# Reading a minibinder interface on a bacterial methyltransferase domain

The target is a bacterial methyltransferase domain-containing protein: MSNENKIQANEKAWGKLSKDHYETYRKRLLDPHTKLNPLVESELGDIKGKRVLHLQCNTGADSILLARKGAIVTGVDLVEDNIKYARLLAKEFKMTDLTFITSDVLKLIGKIEDKFDLVVTFDGVIGWLPDLKQWGKVIFHYLKPNGEFYLHDAHPTALIFDEEHMAEGNLIARYPYFGKDPDMDPYIGGYASEAKFAENYYWNHTMEDIIMGLIDNHLSITYIKEHEKCVVGMGGNLIDDQGLSYYKDFLGKIPMVLSLKAKNKGEI

The starting design is a helical minibinder of 73 residues: EDEEDEEDEERERFRRMMRRVNQYYDSYEVLGDKEGFQEFLDELYDDREAQRARGMNAEILSAVFRLLRRNFR

Folding the sequences together gives this model.
């Protein structure tokens, strides 16, 4: 089965969750003090007045939070129903500096004429993309000279280990770090939605894939931070006072999350 | 026929478990009930061997833990 067919399967699978995601995140947005992931909040900096491209925005909840910070946001997601709900959220919360586009990120070039001060991805999205070389090309294409890319996602190291055994204090290598093929899962959802039976495909990317996807596309990496804690839903068996999740036995031992910044220095 | 009935029971057990995950996550998101969600995680992780003994399929347990790691969008 081709990568295009696997992306179509993912589109259908994620589409089954759109309504549940919308309803759950709408409730969160009713609180005007709702913020992004605490780690992202600490790293993103001042975005007031910036033009921001938010890749893989789901139903647009984080796009709204970015707009509440004063950014002018364009959100992109593969799933048409997600974008439909994102527009409903933007209307309900009277956000005028939001635009949403349905597209595969890897096919985005040519669909937006703007360039951006900042391109962002958050919270577990790059594993749904089969091709980080094309991903880096899209990012470079949409950044202004001196524009910045921000990534916050699962650390490739953490994705190797069997989840059940990590909770028991054991690191058992289950998933390939150097895999060519995506992992097929018959189930999707379960956090902000009911879980559904729908085949979906997830690509584990190496640190090399992430870094060289950016460098080979003329972006200069300016910041890397590795976190041993993550938001609830990215792993962990304990939750700290700030709402961050972690594994008791692995503090100080393995990274859970990667944050990265890269710039278009305008030298090409 | 008997394989289909067993598969349907496994899928229903999975759905029930994931509904509990969703309920506790929603309570955390809406009410800030971090302690309740932590207690649920403790129960889930501490009772794995008992759940296996009661017929929870190892594949279903692995799927639950995998979704707890991957599905926060």
């Amino acid at each position: 089965m081709s990568n295009e067919n696997k992306i179509q399967a993912n589109e259908k699978a994620w589409g089954k969750l759109s309504k549940d995601h919308y309803e759950t995140y709408r409730k969160r947005l009713l609180d005007p003090h709702t913020k992004l992931n605490p780690l992202v909040e600490s790293e993103l900096g001042d975005i007031k007045g910036k033009r921001v491209l938010h890749l893989q925005c789901n139903t647009g909840a984080d796009s709204i939070l970015l707009a509440r910070k004063g950014a002018i946001v364009t959100g992109v997601d593969l799933v048409e129903d997600n974008i439909k709900y994102a527009r409903l959220l933007a209307k309900e919360f009277k956000m005028t500096d939001l635009t949403f586009i349905t597209s595969d990120v890897l096919k985005l070039i040519g669909k937006i004429e703007d360039k951006f001060d900042l391109v962002v991805t958050f919270d577990g999205v790059i594993g749904w993309l089969p091709d980080l070389k094309q991903w880096g090309k899209v990012i470079f294409h949409y950044l202004k000279p001196n524009g910045e890319f921000y990534l916050h996602d699962a650390h490739p190291t953490a994705l190797i280990f069997d989840e059940e055994h990590m909770a028991e204090g054991n690191l058992i290598a289950r998933y390939p770090y150097f895999g060519k093929d995506p992992d097929m899962d018959p189930y999707i959802g379960g956090y902000a939605s009911e879980a559904k039976f729908a085949e979906n495909y997830y690509w584990n990317h190496t640190m090399e894939d992430i870094i060289m996807g950016l460098i080979d596309n003329h972006l200069s990496i300016t910041y890397i931070k590795e976190h041993e804690k993550c938001v609830v839903g990215m792993g962990g068996n304990l939750i700290d006072d700030q709402g961050l999740s972690y594994y008791k036995d692995f503090l100080g031992k393995i990274p859970m999350v990667l944050s990265l910044k890269a710039k278009n220095k305008g030298e090409i | 026929e008997d394989e289909e009935d067993e598969e349907d029971e496994e899928r229903e057990r999975f759905r029930r478990m994931m509904r509990r995950v969703n309920q506790y996550y929603d309570s955390y998101e809406v009410l800030g009930d971090k302690e309740g969600f932590q207690e649920f995680l403790d129960e889930l992780y501490d009772d794995r061997e008992a759940q296996r003994a009661r017929g929870m399929n190892a594949e279903i347990l692995s799927a639950v833990f995998r979704l707890l790691r991957r599905n926060f969008r």

The site includes a long target loop running from Y187 to F197, a second stretch from V232 to D241, and an acidic patch formed by E163, E164 and E168. Binder helix 1 lies along the long loop, helix 2 meets the second stretch, and helix 3 faces the acidic patch. Helix 4 and the tail after it reach all three areas.

Every structure and change in binding described here is computed from modelled interfaces, and none is measured. Each variant is built on the best design so far, the incumbent, and compared with it. Edits always refer to binder positions.

## 1. F14V/Y28L

The predicted effect of F14V/Y28L on binding is unfavorable. In the incumbent, both aromatic residues sit on helix 1: F14 rests against target Y187, A195 and F197, and Y28 against target V232. The model cannot place the variant with confidence, so its new contacts are unknown. Smaller aliphatic side chains may leave these surfaces poorly covered, but either edit could be responsible.

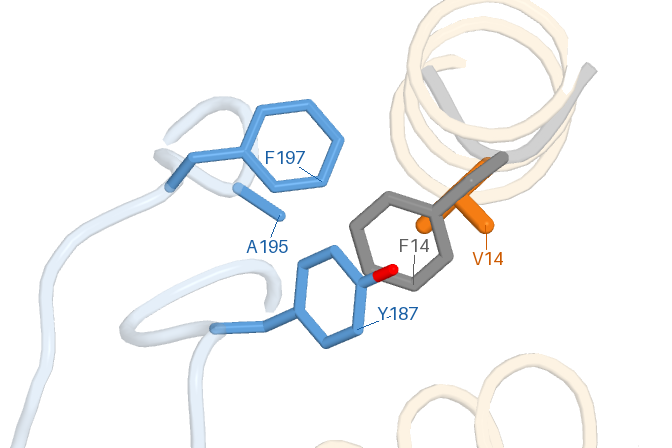
F14V beside target Y187, A195 and F197, with the old side chain gray, the new one orange and the target's residues blue. In every panel, a dashed line is a polar contact in that particular model; the text counts only contacts that most of the models share.

## 2. L41P/F72Y

Per the model, L41P/F72Y probably impairs recognition of the target. L41, in helix 2, normally touches target I239, while F72 in the tail lies against target Y191, G233 and M234. No reliable complex emerges. Proline lacks the backbone NH that a helix needs, and tyrosine adds a hydroxyl that is costly to bury without a partner. The two effects cannot be separated here.

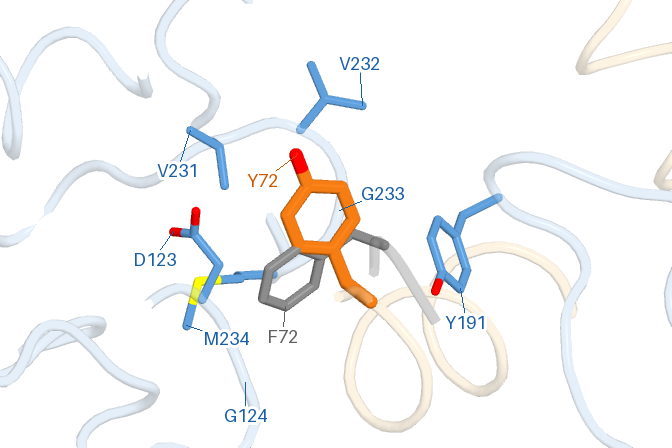
F72Y with target residues including Y191, G233 and M234.

## 3. R66Q

With R66Q, predicted binding suffers. R66, on helix 4, contacts target E163 and forms a salt bridge with target D185, although it also lies near the like charge of target R174. The variant's placement is uncertain. Glutamine removes both attraction and repulsion, so the result suggests that the attraction matters more.

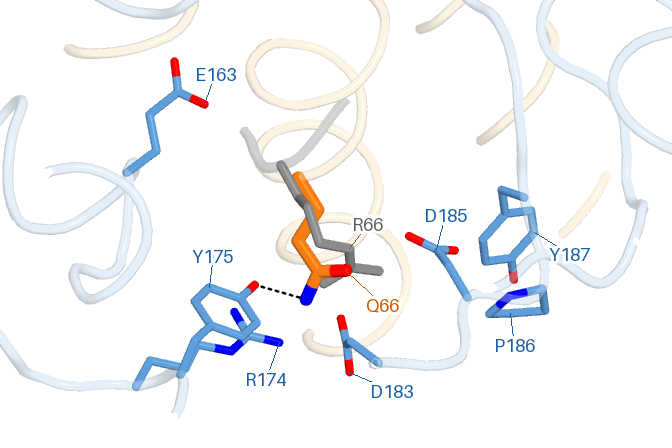
R66Q among target residues including E163, R174, D183 and D185.

## 4. Y45E/R48Y

Carrying Y45E/R48Y, the binder is expected to bind less well than the incumbent. Y45, on helix 2, leans on target A167 and N237 and hydrogen bonds to the backbone of target G236. R48, on helix 3, pairs with target E164 and E168. The model finds no dependable arrangement for the variant. Adding a negative charge and removing a positive one beside an acidic patch is a plausible cause, as is losing the ring at 45.

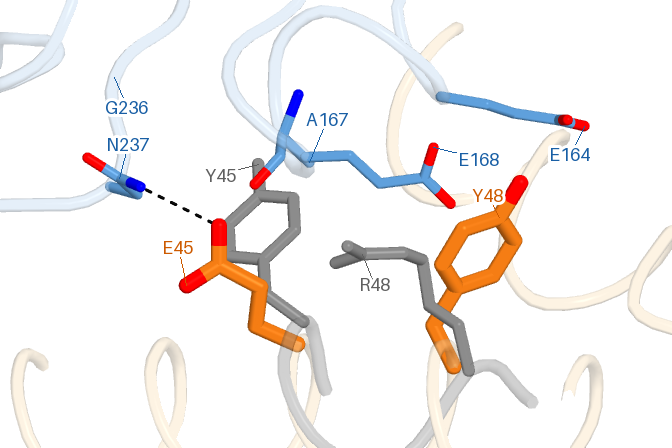
Y45E and R48Y with target E164, A167, E168, G236 and N237.

## 5. F14Y/F65A

The computed effect of F14Y/F65A on binding is unfavorable. The first edit adds a hydroxyl to the ring facing target Y187, A195 and F197. The second removes a helix 4 ring that lies across target E163 and E164, whose side chains offer nonpolar carbons as well as charge. With the binding geometry unresolved, neither edit can be singled out.

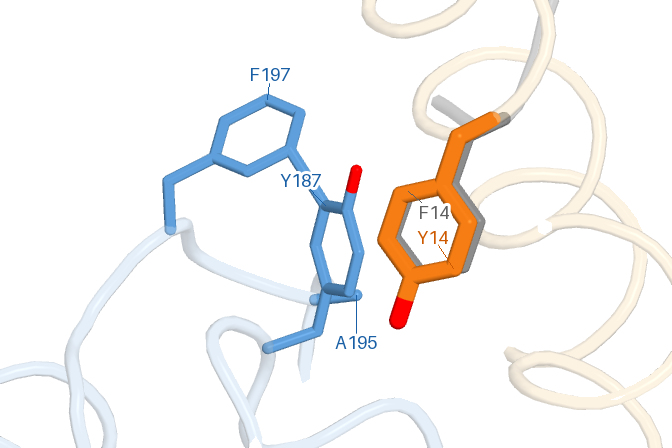
F14Y beside target Y187, A195 and F197.

## 6. F72W

According to the model, F72W probably leaves recognition of the target intact. The tryptophan trades contacts with target Y191, G233 and M234 for target W14, D123, G124, W128 and Y202, and hydrogen bonds to the G124 backbone. Elsewhere, binder R66 gains a salt bridge to target D183. There appears to be room for a larger ring, but the new contacts bring no clear advantage, and the incumbent keeps F72.

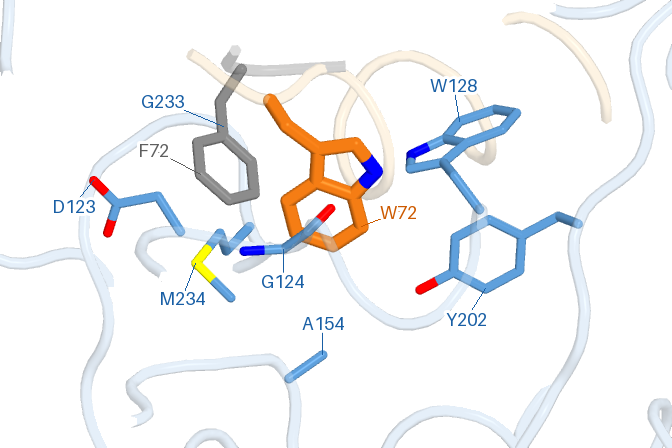
F72W with target residues including D123, G124, W128 and Y202.

## 7. E29L/D46V

With E29L/D46V, predicted binding improves. E29, on helix 1, had formed a salt bridge with target R28. L29 instead hydrogen bonds to that residue through its own backbone and packs against target Y191 and A192. Position 46, on helix 2, has no lasting target contact before or after.

Nonpolar packing at 29 may outweigh the lost charge pair, even though binder R52 also loses its salt bridge to target E164. An indirect contribution from V46 cannot be excluded. Both edits enter the incumbent.

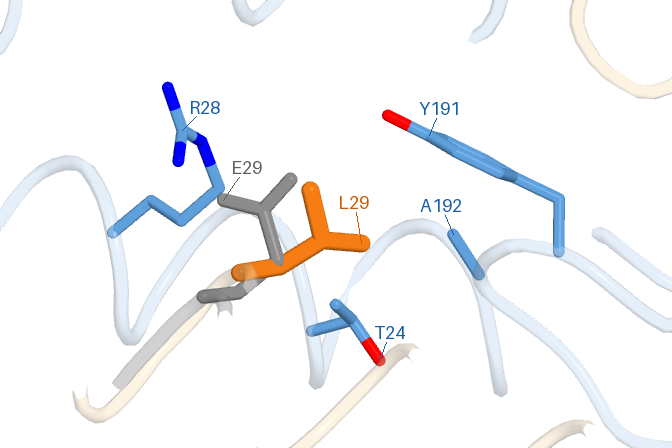
E29L with target T24, R28, Y191 and A192.

## 8. V30L/D42P

Per the model, V30L/D42P probably impairs recognition severely. V30, on helix 1, sits against target K27, while D42, on helix 2, only grazes target N237. The variant has no trustworthy placement. A proline at 42 could distort the helix that presents F37, Q38, L41 and Y45, so even a marginal contact position may matter structurally. The larger side chain at 30 could also contribute.

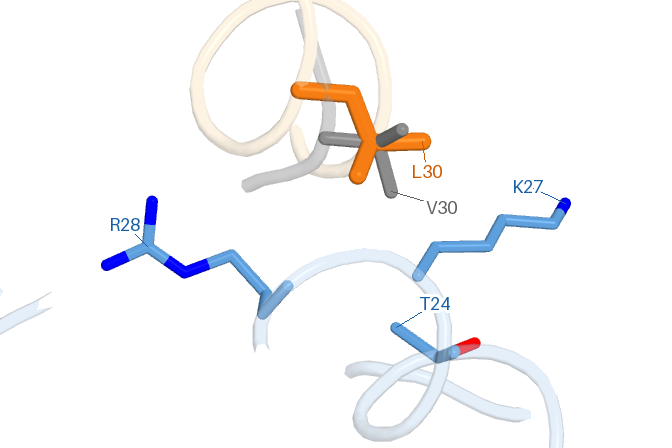
V30L near target T24, K27 and R28.

## 9. R15F

Carrying R15F, the binder is predicted to bind far better than the incumbent. R15, on helix 1, touched only target F197. The phenylalanine keeps that contact and extends to target Y187, A195 and K196. This largely nonpolar face of the loop seems to suit a flat ring better than a flexible, charged chain. Binder N22, R66 and R70 also gain hydrogen bonds to the target backbone. R15F is carried forward.

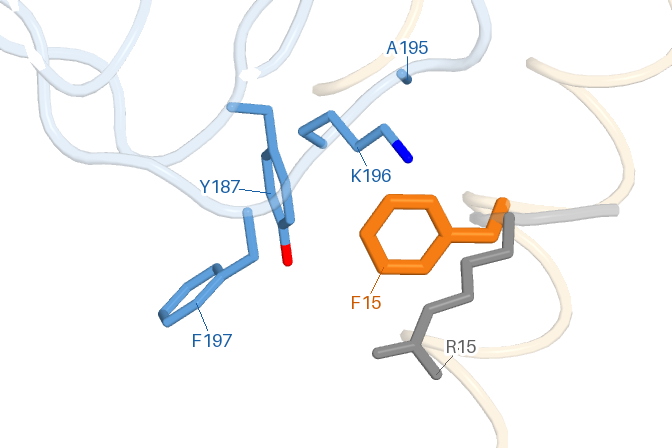
R15F with target Y187, A195, K196 and F197.

## 10. Y45L

The predicted effect of Y45L on binding is strongly unfavorable. Tyrosine spans target A167 and N237, whereas leucine reaches only A167. Binder L41 also loses target I239, and binder R66 loses its links to target D183 and M184. A few contacts appear elsewhere, but they evidently do not compensate. Hydrophobicity alone seems insufficient at 45, where tyrosine also supplies length and a hydroxyl.

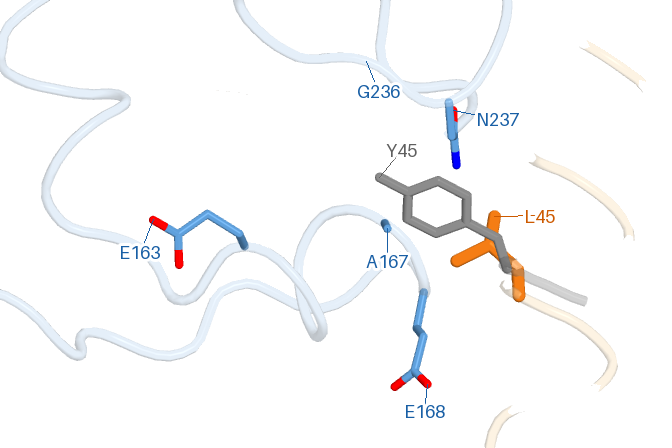
Y45L with target residues including E163, A167 and N237.

## 11. N22K

In the model, N22K probably enhances recognition of the target. N22, on helix 1, hydrogen bonded to the target backbone at G190, Y191 and S193. The longer lysine lies along target A192, S193 and E194, reaches target D20, and hydrogen bonds to target T24 and the A192 backbone. Its reach and its positive charge near acidic residues may explain the gain, though no salt bridge is seen. Binder F15 loses contact with target F197, but N22K joins the incumbent.

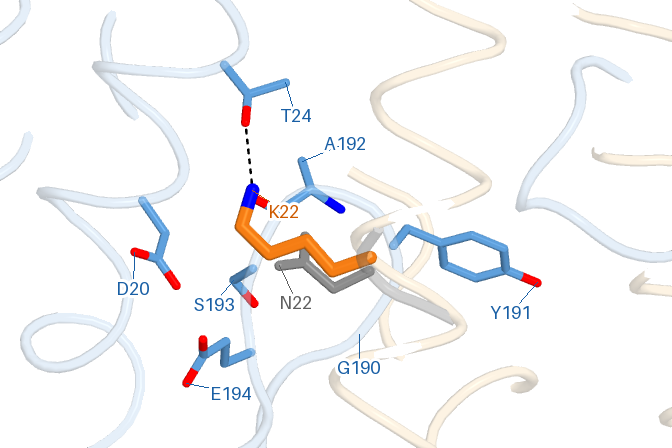
N22K with target residues including D20, T24, A192, S193 and E194.

## 12. F65L

With F65L, computed binding suffers. F65 rests on target E164, while leucine merely brushes target E163, E164 and A167. Binder Y45 loses its packing against target E163, and binder R66 again lets go of target D183 and M184. The broad ring probably fills this space better, an inference consistent with the earlier variant containing F65A.

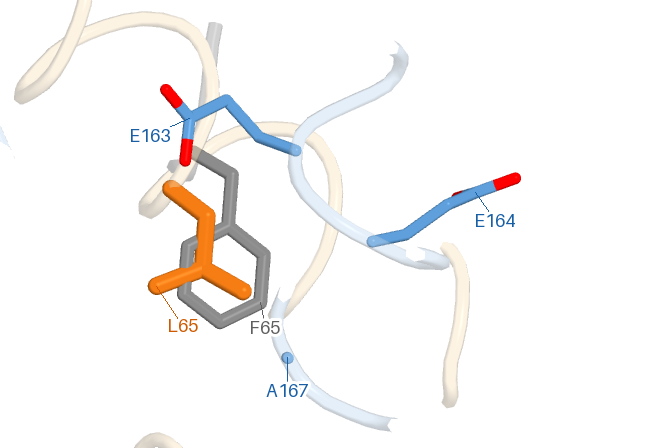
F65L beside target E163, E164 and A167.

## 13. Y25I

Carrying Y25I, the binder is expected to bind less well than the incumbent. Binder Y25, on helix 1, touches target Y191, A192 and V232, linking the long loop to the second stretch. Isoleucine retains only Y191, and binder K22 loses its hydrogen bond to target T24. Despite some new contacts nearby, the shorter, branched side chain seems unable to replace that bridge.

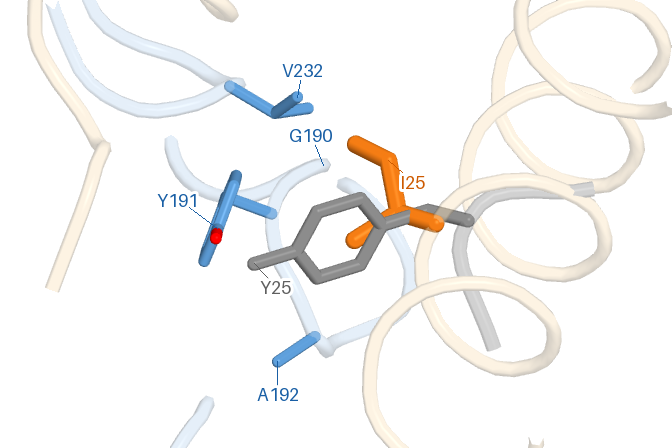
Y25I with target G190, Y191, A192 and V232.

## 14. Y45L/F72W

The modelled effect of Y45L/F72W on binding is strongly unfavorable. In this incumbent, Y45 hydrogen bonds to target E163 and touches target A167 and N237, but leucine again keeps only A167. W72 preserves the phenylalanine's contacts with target G124, A154, G233 and M234 and adds target D123, H152 and V231. On earlier incumbents, Y45L alone was very damaging and F72W alone was about neutral, so position 45 is the likelier cause.

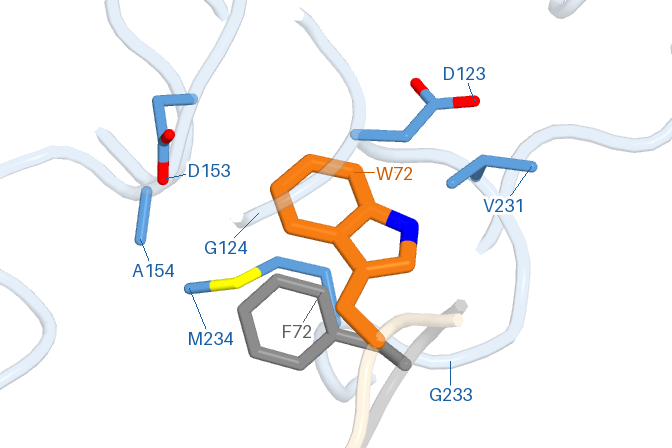
F72W with target residues including D123, G124, A154, V231 and M234.

## The resulting design

The best design is variant 11, which carries R15F/N22K/E29L/D46V: EDEEDEEDEERERFFRMMRRVKQYYDSYLVLGDKEGFQEFLDELYVDREAQRARGMNAEILSAVFRLLRRNFR

It is predicted to bind far better than the starting design, and its interface is modelled with confidence.

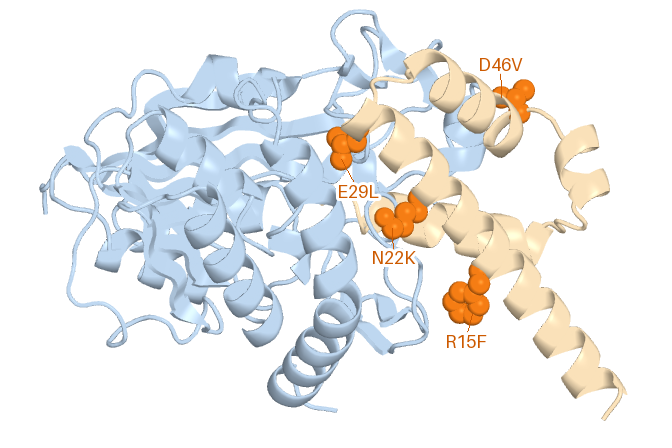
The whole final complex, with the target pale blue, the binder pale orange and the side chains that differ from the start as orange spheres.

## What this target wants from a binder

Along the long target loop, the predictions favor an aromatic ring at binder position 15, beside F14, covering target Y187 and A195. They favor lysine at 22, reaching toward target D20 and T24, and tyrosine at 25, spanning target Y191 and V232. Leucine at 29 and valine at 46 are supported only as a pair.

Around the acidic patch, the predictions favor tyrosine at binder 45 and phenylalanine at 65, with arginine at 66 pairing with target D183 and D185. Position 72 accepts either phenylalanine or tryptophan. Binder F37, Q38 and L41 hold target I239, while R48, R69 and R70 add polar contacts, although none of these is tested alone.

The clearest things to avoid are smaller aliphatic side chains at 25, 45 and 65 and the loss of charge at 66. Prolines in helix 2, replacements for F14 and a more negative surface facing the acidic patch also look risky, though that evidence comes only from paired edits.